# Substitutions in a minibinder against a Vibrionaceae DUF2541 protein

The target was a DUF2541 domain-containing protein from Vibrionaceae.

Target sequence: MRVLLTFFVIALTFSQPAFAKGWEHLAERRVTYKEDTDRVNINWFNRDIHQIRLKSKQGIINMDSITLHFRDGSKQVTNDLGILLKGKTSRAINVPRHQSRNLRRVTFKYKSVGNQKTDIAGITKRGIVEIQAKRR

Starting binder sequence: EEFNDNDDDAANGGNDDEPEDLSMAEIRTFVTYMLKEGGTSKFYQPSKKIVRALRRKGETDSPEYKILLSYLRAQQ

Here is the predicted structure of the unmutated complex.
Amino acid sequence: MRVLLTFFVIALTFSQPAFAKGWEHLAERRVTYKEDTDRVNINWFNRDIHQIRLKSKQGIINMDSITLHFRDGSKQVTNDLGILLKGKTSRAINVPRHQSRNLRRVTFKYKSVGNQKTDIAGITKRGIVEIQAKRR
Amino acid sequence: EEFNDNDDDAANGGNDDEPEDLSMAEIRTFVTYMLKEGGTSKFYQPSKKIVRALRRKGETDSPEYKILLSYLRAQQ
Repeated sequence: MRVLLTFFVIALTFSQPAFAKGWEHLAERRVTYKEDTDRVNINWFNRDIHQIRLKSKQGIINMDSITLHFRDGSKQVTNDLGILLKGKTSRAINVPRHQSRNLRRVTFKYKSVGNQKTDIAGITKRGIVEIQAKRR
Repeated sequence: EEFNDNDDDAANGGNDDEPEDLSMAEIRTFVTYMLKEGGTSKFYQPSKKIVRALRRKGETDSPEYKILLSYLRAQQ
């Protein structure tokens, strides 16, 4: 006869409607207690970036320098972001309007505050940094 | 075409409105690191945030609070 089960499936969904221009996840990186260089390559699908910022998801981070690399070979260095406390977000780094579609790579020099001894003692944790972008 | 957003940007220096959730051990590690590095200007903004956190914790008699206040006064 009939199937009794009606699955209450909802699918839905739909288009996301509004475009609140917000911060998007680009990458997440684990930070050591020694200064190290790390990078995020920007895909051509991710072009049109207006701003970049860093968020500490874990640990206290000394942010030495951040370099934006553009497709025309030029660079933009930011070296005054300072110390990023646990759970906090850096100030935004602006991408010039004429370069917003030209960002190809971001490189980072940073380290976690603490050391192996304070880590083992449970006082510090290695940093986890999220790199975020805001599109134009 | 879109109208101007009121998004905050570089002038905000990050999210200053949320309270810091740092333990005293984390604060001590920050102060130790700051002293080891010579108290350069990169510590100014986070030190202001930590001083506010120490006030909320009632730790205004702690050595960390006194050291941070002295540093902040020296930076203007």

All structures and binding changes described here were computed rather than measured.

## P19W

Pro19, in a binder loop, only grazed the target's Lys88. The predicted effect of P19W on binding was negative. The mutant could not be placed reliably on the target, so the starting design remained the baseline. Losing proline's rigidity or adding tryptophan's bulk may have unsettled the loop.

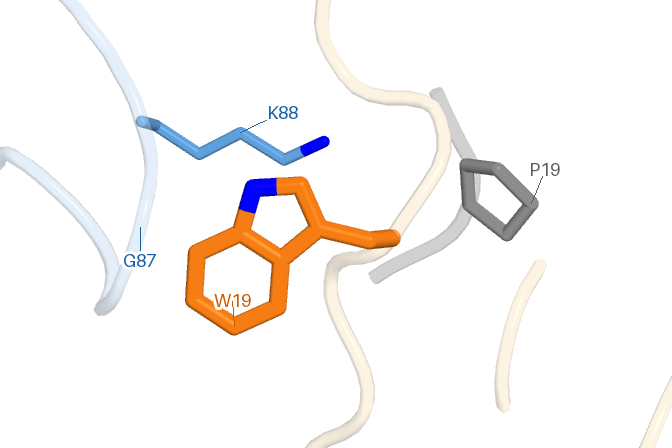
P19W overlaid on the earlier pose near target Gly87 and Lys88, with the old side chain gray, the new one orange and target residues blue. Each close-up shows one of several predicted models, with close polar atoms joined by dashes; the text follows the consensus of the predictions, so the two can differ.

## T29I

Thr29, in the binder's first helix, rested against the target's Thr124. Binding was modelled for T29I, which helped, and this mutant became the baseline. Ile29 kept that contact and also reached target Ile123, although binder Asp21 lost its backbone hydrogen bond to target Lys86. Isoleucine retains threonine's branching but is larger and nonpolar, which probably suited the neighboring Ile123.

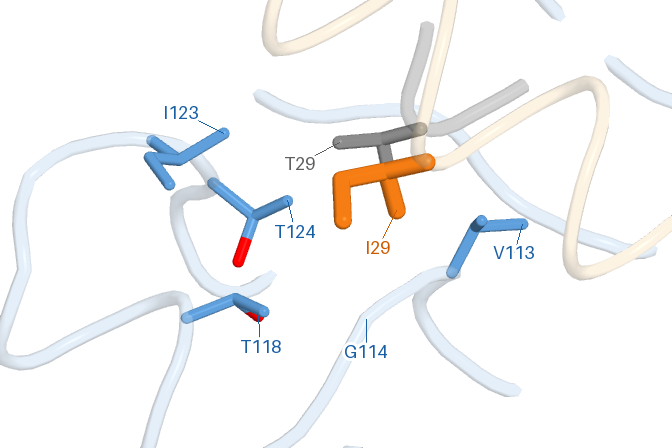
T29I with target Val113, Gly114, Thr118, Ile123 and Thr124.

## Y33Q

The binder's Tyr33, also in the first helix, hydrogen-bonded to target Asn62 and lay against Val113. When evaluated, the Y33Q mutant was predicted to bind far more weakly than the baseline. No dependable bound arrangement emerged. Glutamine can also form hydrogen bonds, so the loss suggests that the ring's reach and broad packing surface mattered.

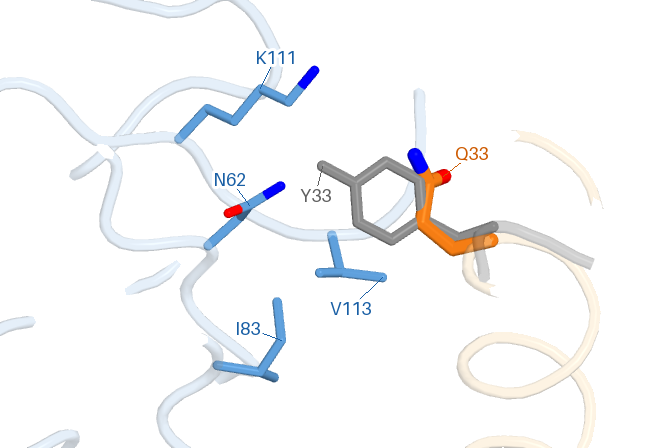
Y33Q with target Asn62, Ile83, Lys111 and Val113.

## E20V

In the baseline, the binder's loop residue Glu20 leaned on target Lys86. The E20V mutant's affinity was estimated to be higher than the baseline's, and the substitution was carried forward with T29I. Val20 met target Leu85, binder Asp21 regained its backbone bond to Lys86, and binder Leu22 reached target Ile60. Replacing a long, charged side chain may have let the loop settle against this nonpolar patch.

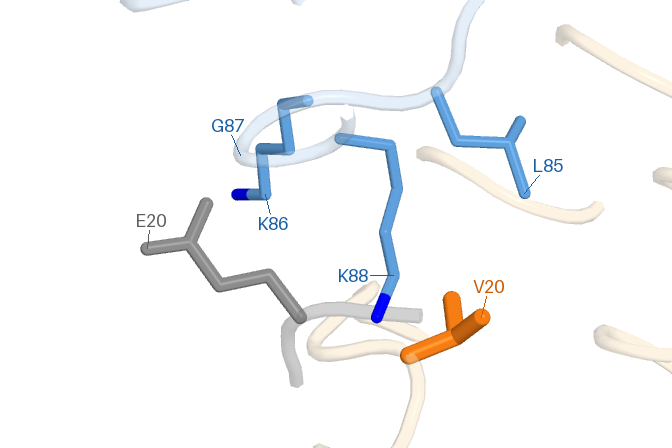
E20V with target Leu85, Lys86, Gly87 and Lys88.

## D16P

Asp16, earlier in the same binder loop, had no lasting contact with the target. The D16P mutant was predicted to perform on par with the baseline and was not kept. The binder's placement shifted, but Pro16 found no steady partner either, so there was probably little to gain or lose.

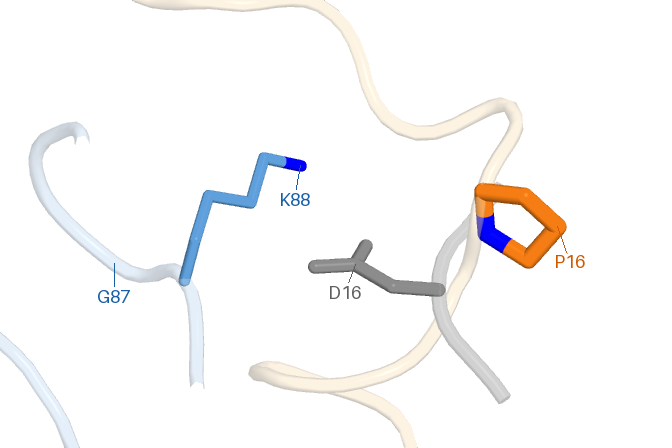
D16P near target Gly87 and Lys88.

## F43M

Phe43, in the binder's second helix, sat against target Ile83. The computed effect of F43M on binding was strongly negative. The mutant's position on the target became uncertain. Methionine is also hydrophobic, but its flexible chain may be a poor substitute for a flat, rigid ring.

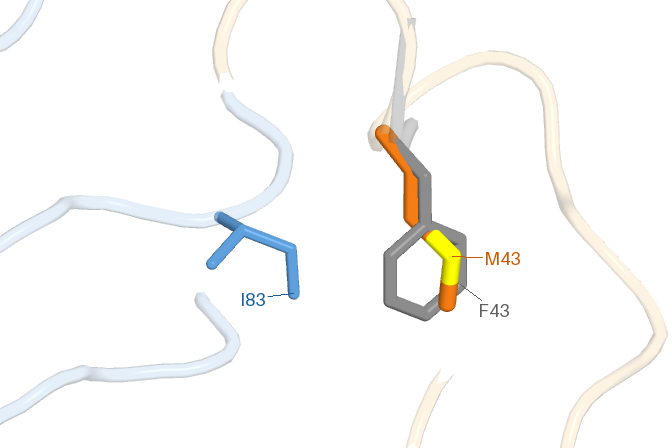
F43M overlaid on the earlier pose beside target Ile83.

## I50F

Further along the second helix, binder Ile50 touched target Leu85. Binding was modelled for I50F, which hurt it severely. No trustworthy complex was obtained, leaving the new contacts unknown. Both residues are nonpolar, so a plausible cause is that the larger ring did not fit the space available.

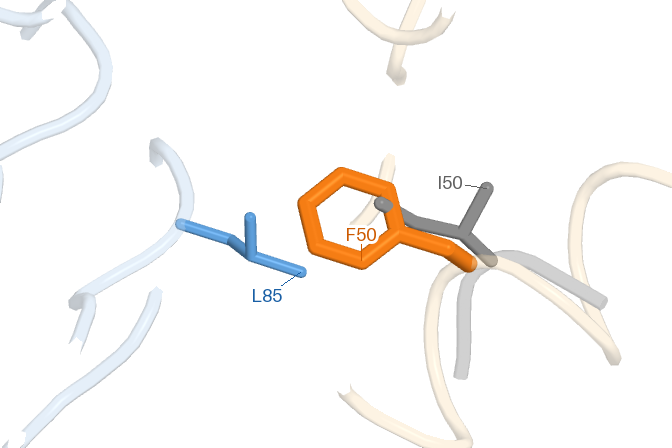
I50F overlaid on the earlier pose beside target Leu85.

## L22Q

The binder's loop residue Leu22 nestled among target Ile60, Leu85 and Lys86. On evaluation, L22Q was expected to bind much more weakly than the baseline. Gln22 only brushed those residues. Elsewhere, binder Ile29 gained contact with target Ile123, while binder Lys42 lost target Gly82. A polar amide is costly to bury without hydrogen-bond partners, which likely made it a poor match for this largely hydrophobic site.

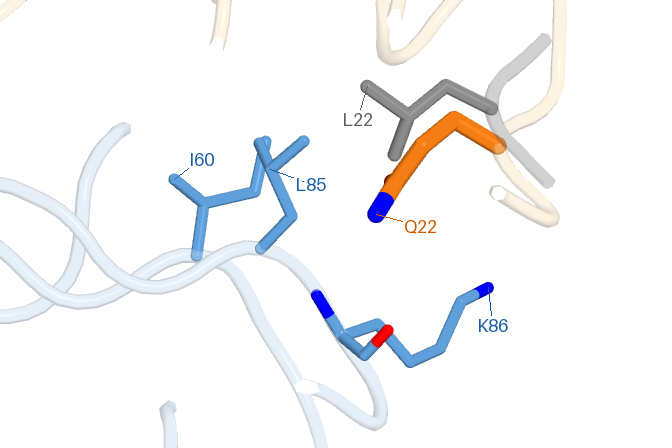
L22Q with target Ile60, Leu85 and Lys86.

## E26Q

Glu26, in the binder's first helix, formed a salt bridge with target Lys86. The E26Q mutant's estimated affinity was lower than the baseline's. Gln26 instead lay against target Ile123 and hydrogen-bonded to its backbone, and binder Lys49 reached target Lys88. However, binder Asp21 and Leu22 both lost hold of Lys86, and Leu22 also left target Ile60. The negative charge may have helped keep the adjoining binder loop in place.

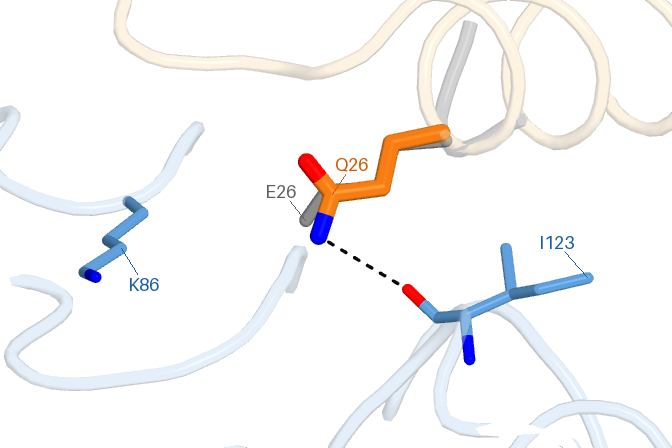
E26Q with target Lys86 and Ile123.

## K49Q

Lys49, in the binder's second helix, lay along target Leu85. Against the target, the K49Q mutant was predicted to outperform the baseline, and the substitution joined T29I and E20V. Gln49 touched both Leu85 and target Lys88. Binder Tyr33 moved its packing from target Asn62 to Ile83, and binder Lys42 traded its hydrogen bond with Asn62 for simple contact. Removing a positive charge probably eased the approach to Lys88.

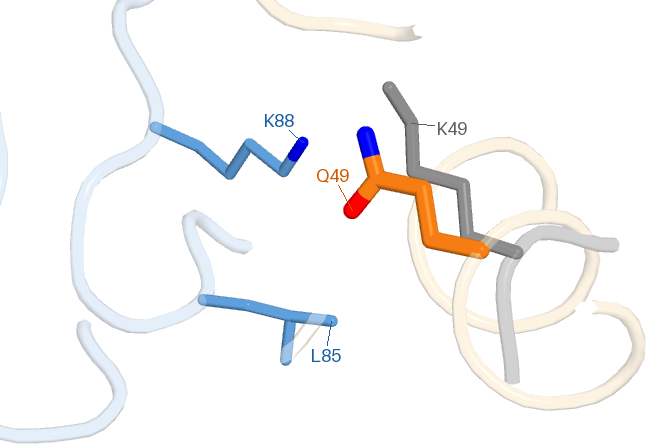
K49Q with target Leu85 and Lys88.

## D16Y

In the new baseline, the binder's loop residue Asp16 just skimmed target Lys88. The modelled effect of D16Y on binding was negative. Tyr16 made equally faint contact, while binder Tyr33 returned from target Ile83 to Asn62 and binder Lys42 stopped packing against Asn62. The contacts at position 16 itself did not explain the decline.

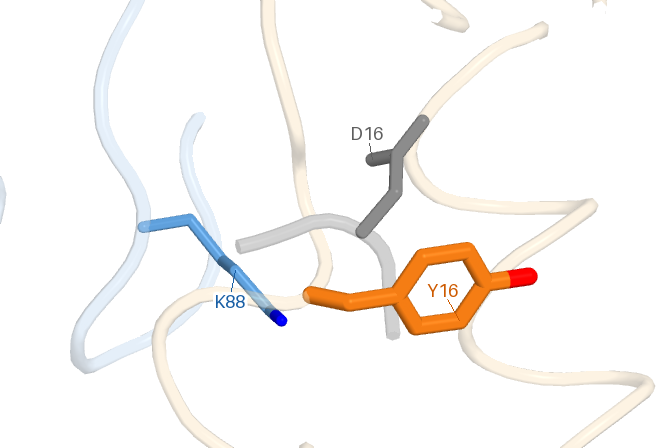
D16Y beside target Lys88.

## V20A

Val20, in the binder loop, rested on target Leu85. Binding was computed for V20A, which neither helped nor hurt, so valine stayed. Ala20 made only glancing contact with target Leu85 and Lys88, while binder Pro19 gained a backbone hydrogen bond to Lys88. That bond may have compensated, or the earlier gain from E20V may have owed more to removing glutamate than to adding valine.

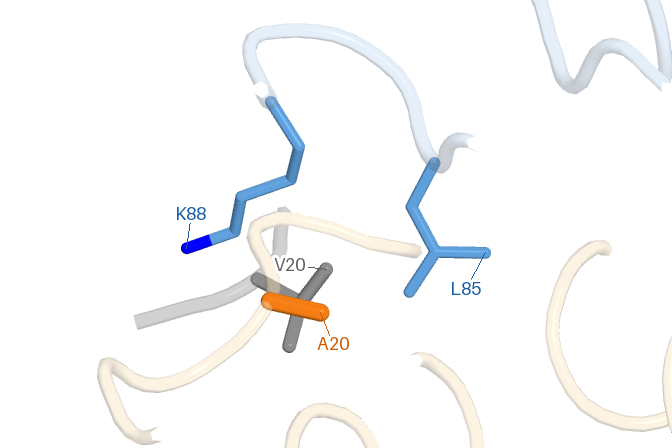
V20A with target Leu85 and Lys88.

## D16N

D16N removed the charge from binder Asp16, which lightly touched target Lys88. This mutant was predicted to bind about as strongly as the baseline and was not adopted. Asn16 pressed against Lys88 and hydrogen-bonded to the backbone of target Thr89. In a loop, such contacts may only just repay the cost of restricting motion and displacing water.

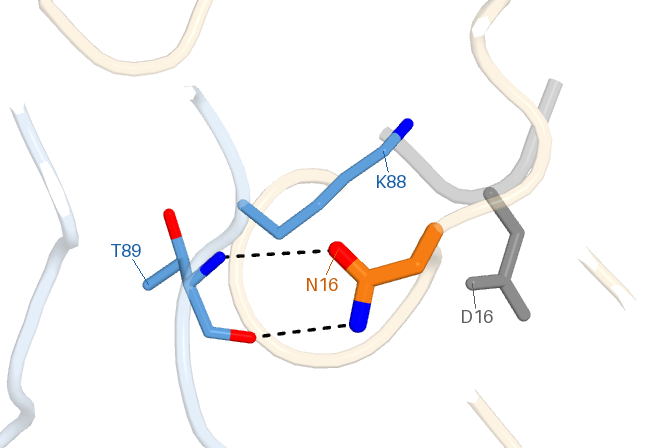
D16N with target Lys88 and Thr89.

## Q49R

Gln49, in the binder's second helix, contacted target Leu85 and Lys88. The affinity of the Q49R mutant was estimated to fall below the baseline's. Arg49 kept both contacts but brought a positive charge close to Lys88. Binder Lys42 regained a hydrogen bond to target Asn62 but lost its backbone bond with target Ile83, and binder Tyr33 also left Ile83. Charge repulsion would explain why both lysine and arginine fared worse than glutamine.

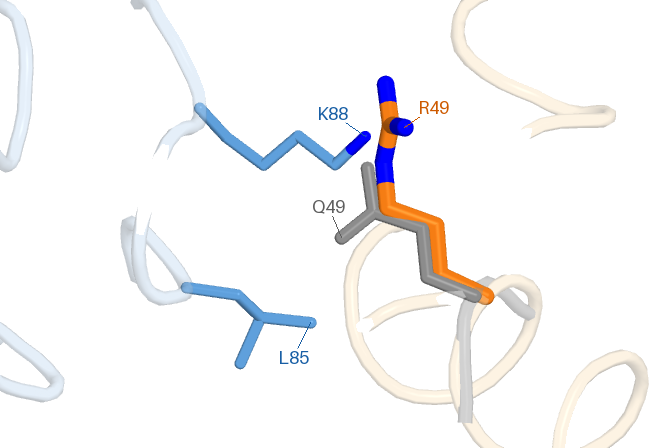
Q49R with target Leu85 and Lys88.

## F30L

Phe30, in the binder's first helix, packed against target Leu85. The F30L mutant was predicted to perform far worse than the baseline. Yet Leu30 kept Leu85 and added target Ile60, and binder Ile29 gained target Ile123. These contacts did not account for the loss, though the ring may have filled space or supported the helices in a way leucine could not.

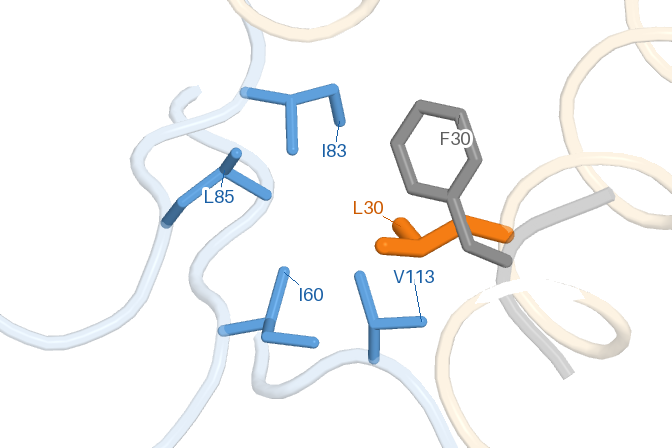
F30L with target Ile60, Ile83, Leu85 and Val113.

## N15D

The binder's loop residue Asn15 hydrogen-bonded to the backbone of target Gly87. The predicted effect of N15D on binding was neutral, and the baseline was retained. Asp15 had no persistent target contact. Unlike asparagine, aspartate's charged side chain cannot donate a hydrogen bond, but the lost bond apparently contributed little.

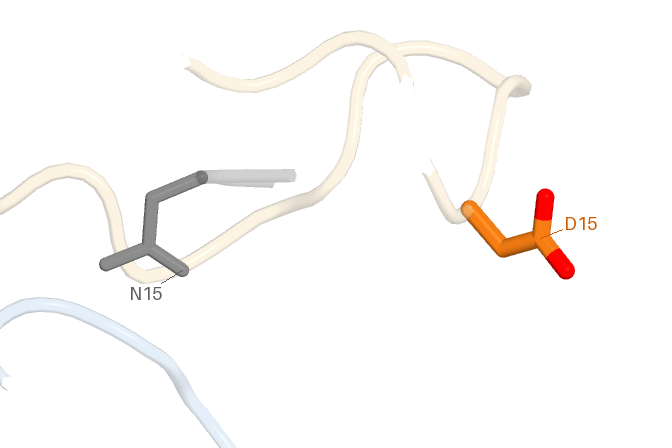
N15D with the old binder overlaid on the new pose and no target residue close enough to draw.

## E26W

In this baseline, Glu26 of the binder's first helix rested against target Ile123. Binding was modelled for E26W, which weakened it. Trp26 spread across target Gly59, Ile60, Val113 and Thr124 and hydrogen-bonded to the backbone of Ile123. Meanwhile, target Ile83 lost its contact with binder Tyr33 and its backbone bond with binder Lys42. The large ring may have gained its contacts by disturbing the fit elsewhere.

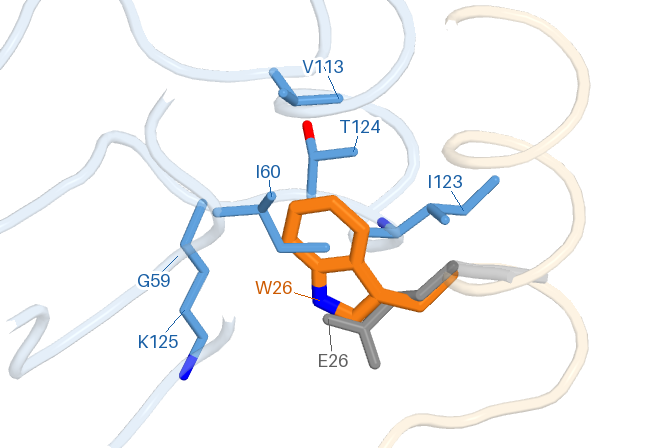
E26W with target Gly59, Ile60, Val113, Ile123, Thr124 and Lys125.

## N15E

N15E placed a longer, acidic side chain where binder Asn15 had bonded to the backbone of target Gly87. This mutant was expected to bind about as well as the baseline and was not kept. Glu15, like aspartate, found no stable partner, again suggesting that the bond was dispensable.

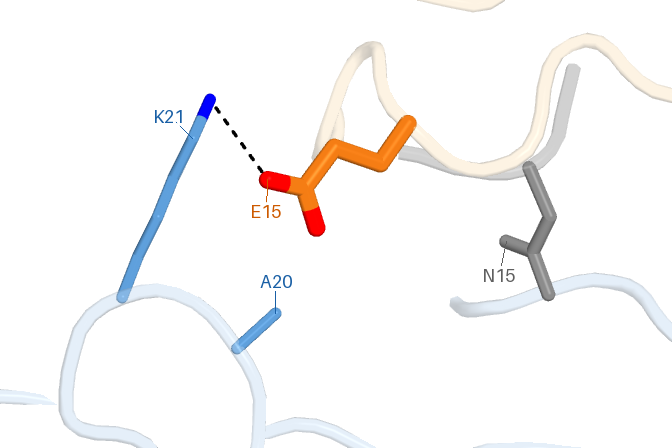
N15E with the old binder overlaid on the new pose, near target Ala20 and Lys21.

## The resulting design

The best design combined E20V, T29I and K49Q. It was predicted to bind far better than the start, and its interface was modelled with confidence.

Final binder sequence: EEFNDNDDDAANGGNDDEPVDLSMAEIRIFVTYMLKEGGTSKFYQPSKQIVRALRRKGETDSPEYKILLSYLRAQQ

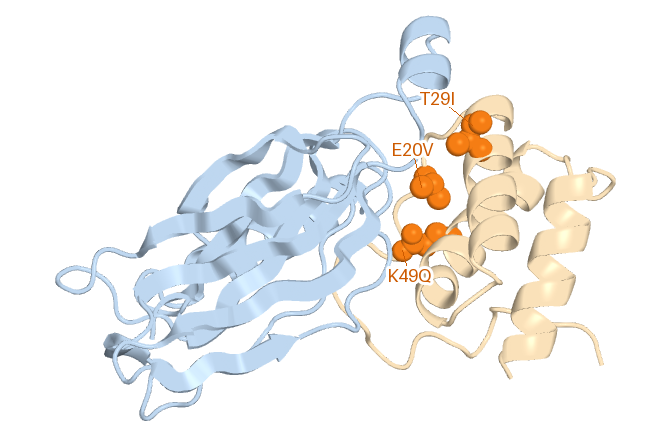
The final complex, with the target pale blue, the binder pale orange and the side chains changed by E20V, T29I and K49Q as orange spheres.

## What this target wants from a binder

The predictions favored closely fitted nonpolar side chains against the target's loop residues Ile60, Ile83 and Leu85. On the binder, that meant leucine at 22, phenylalanine at 30 and 43, and isoleucine at 50, together with tyrosine at 33, which also hydrogen-bonded to target Asn62. The one replacement tried at each of these positions caused a large predicted loss, even when it was hydrophobic.

Around this core, the predictions favored isoleucine at binder position 29 near target Ile123 and Thr124, a small nonpolar residue at 20, glutamate at 26, and neutral glutamine at 49 beside target Lys88. Binder positions 15 and 16 tolerated several substitutions without benefit.

The changes to avoid, as modelled, were glutamine or a differently shaped side chain in the core, positive charge at 49, neutralizing Glu26, and bulky aromatic residues at 16, 19 or 26.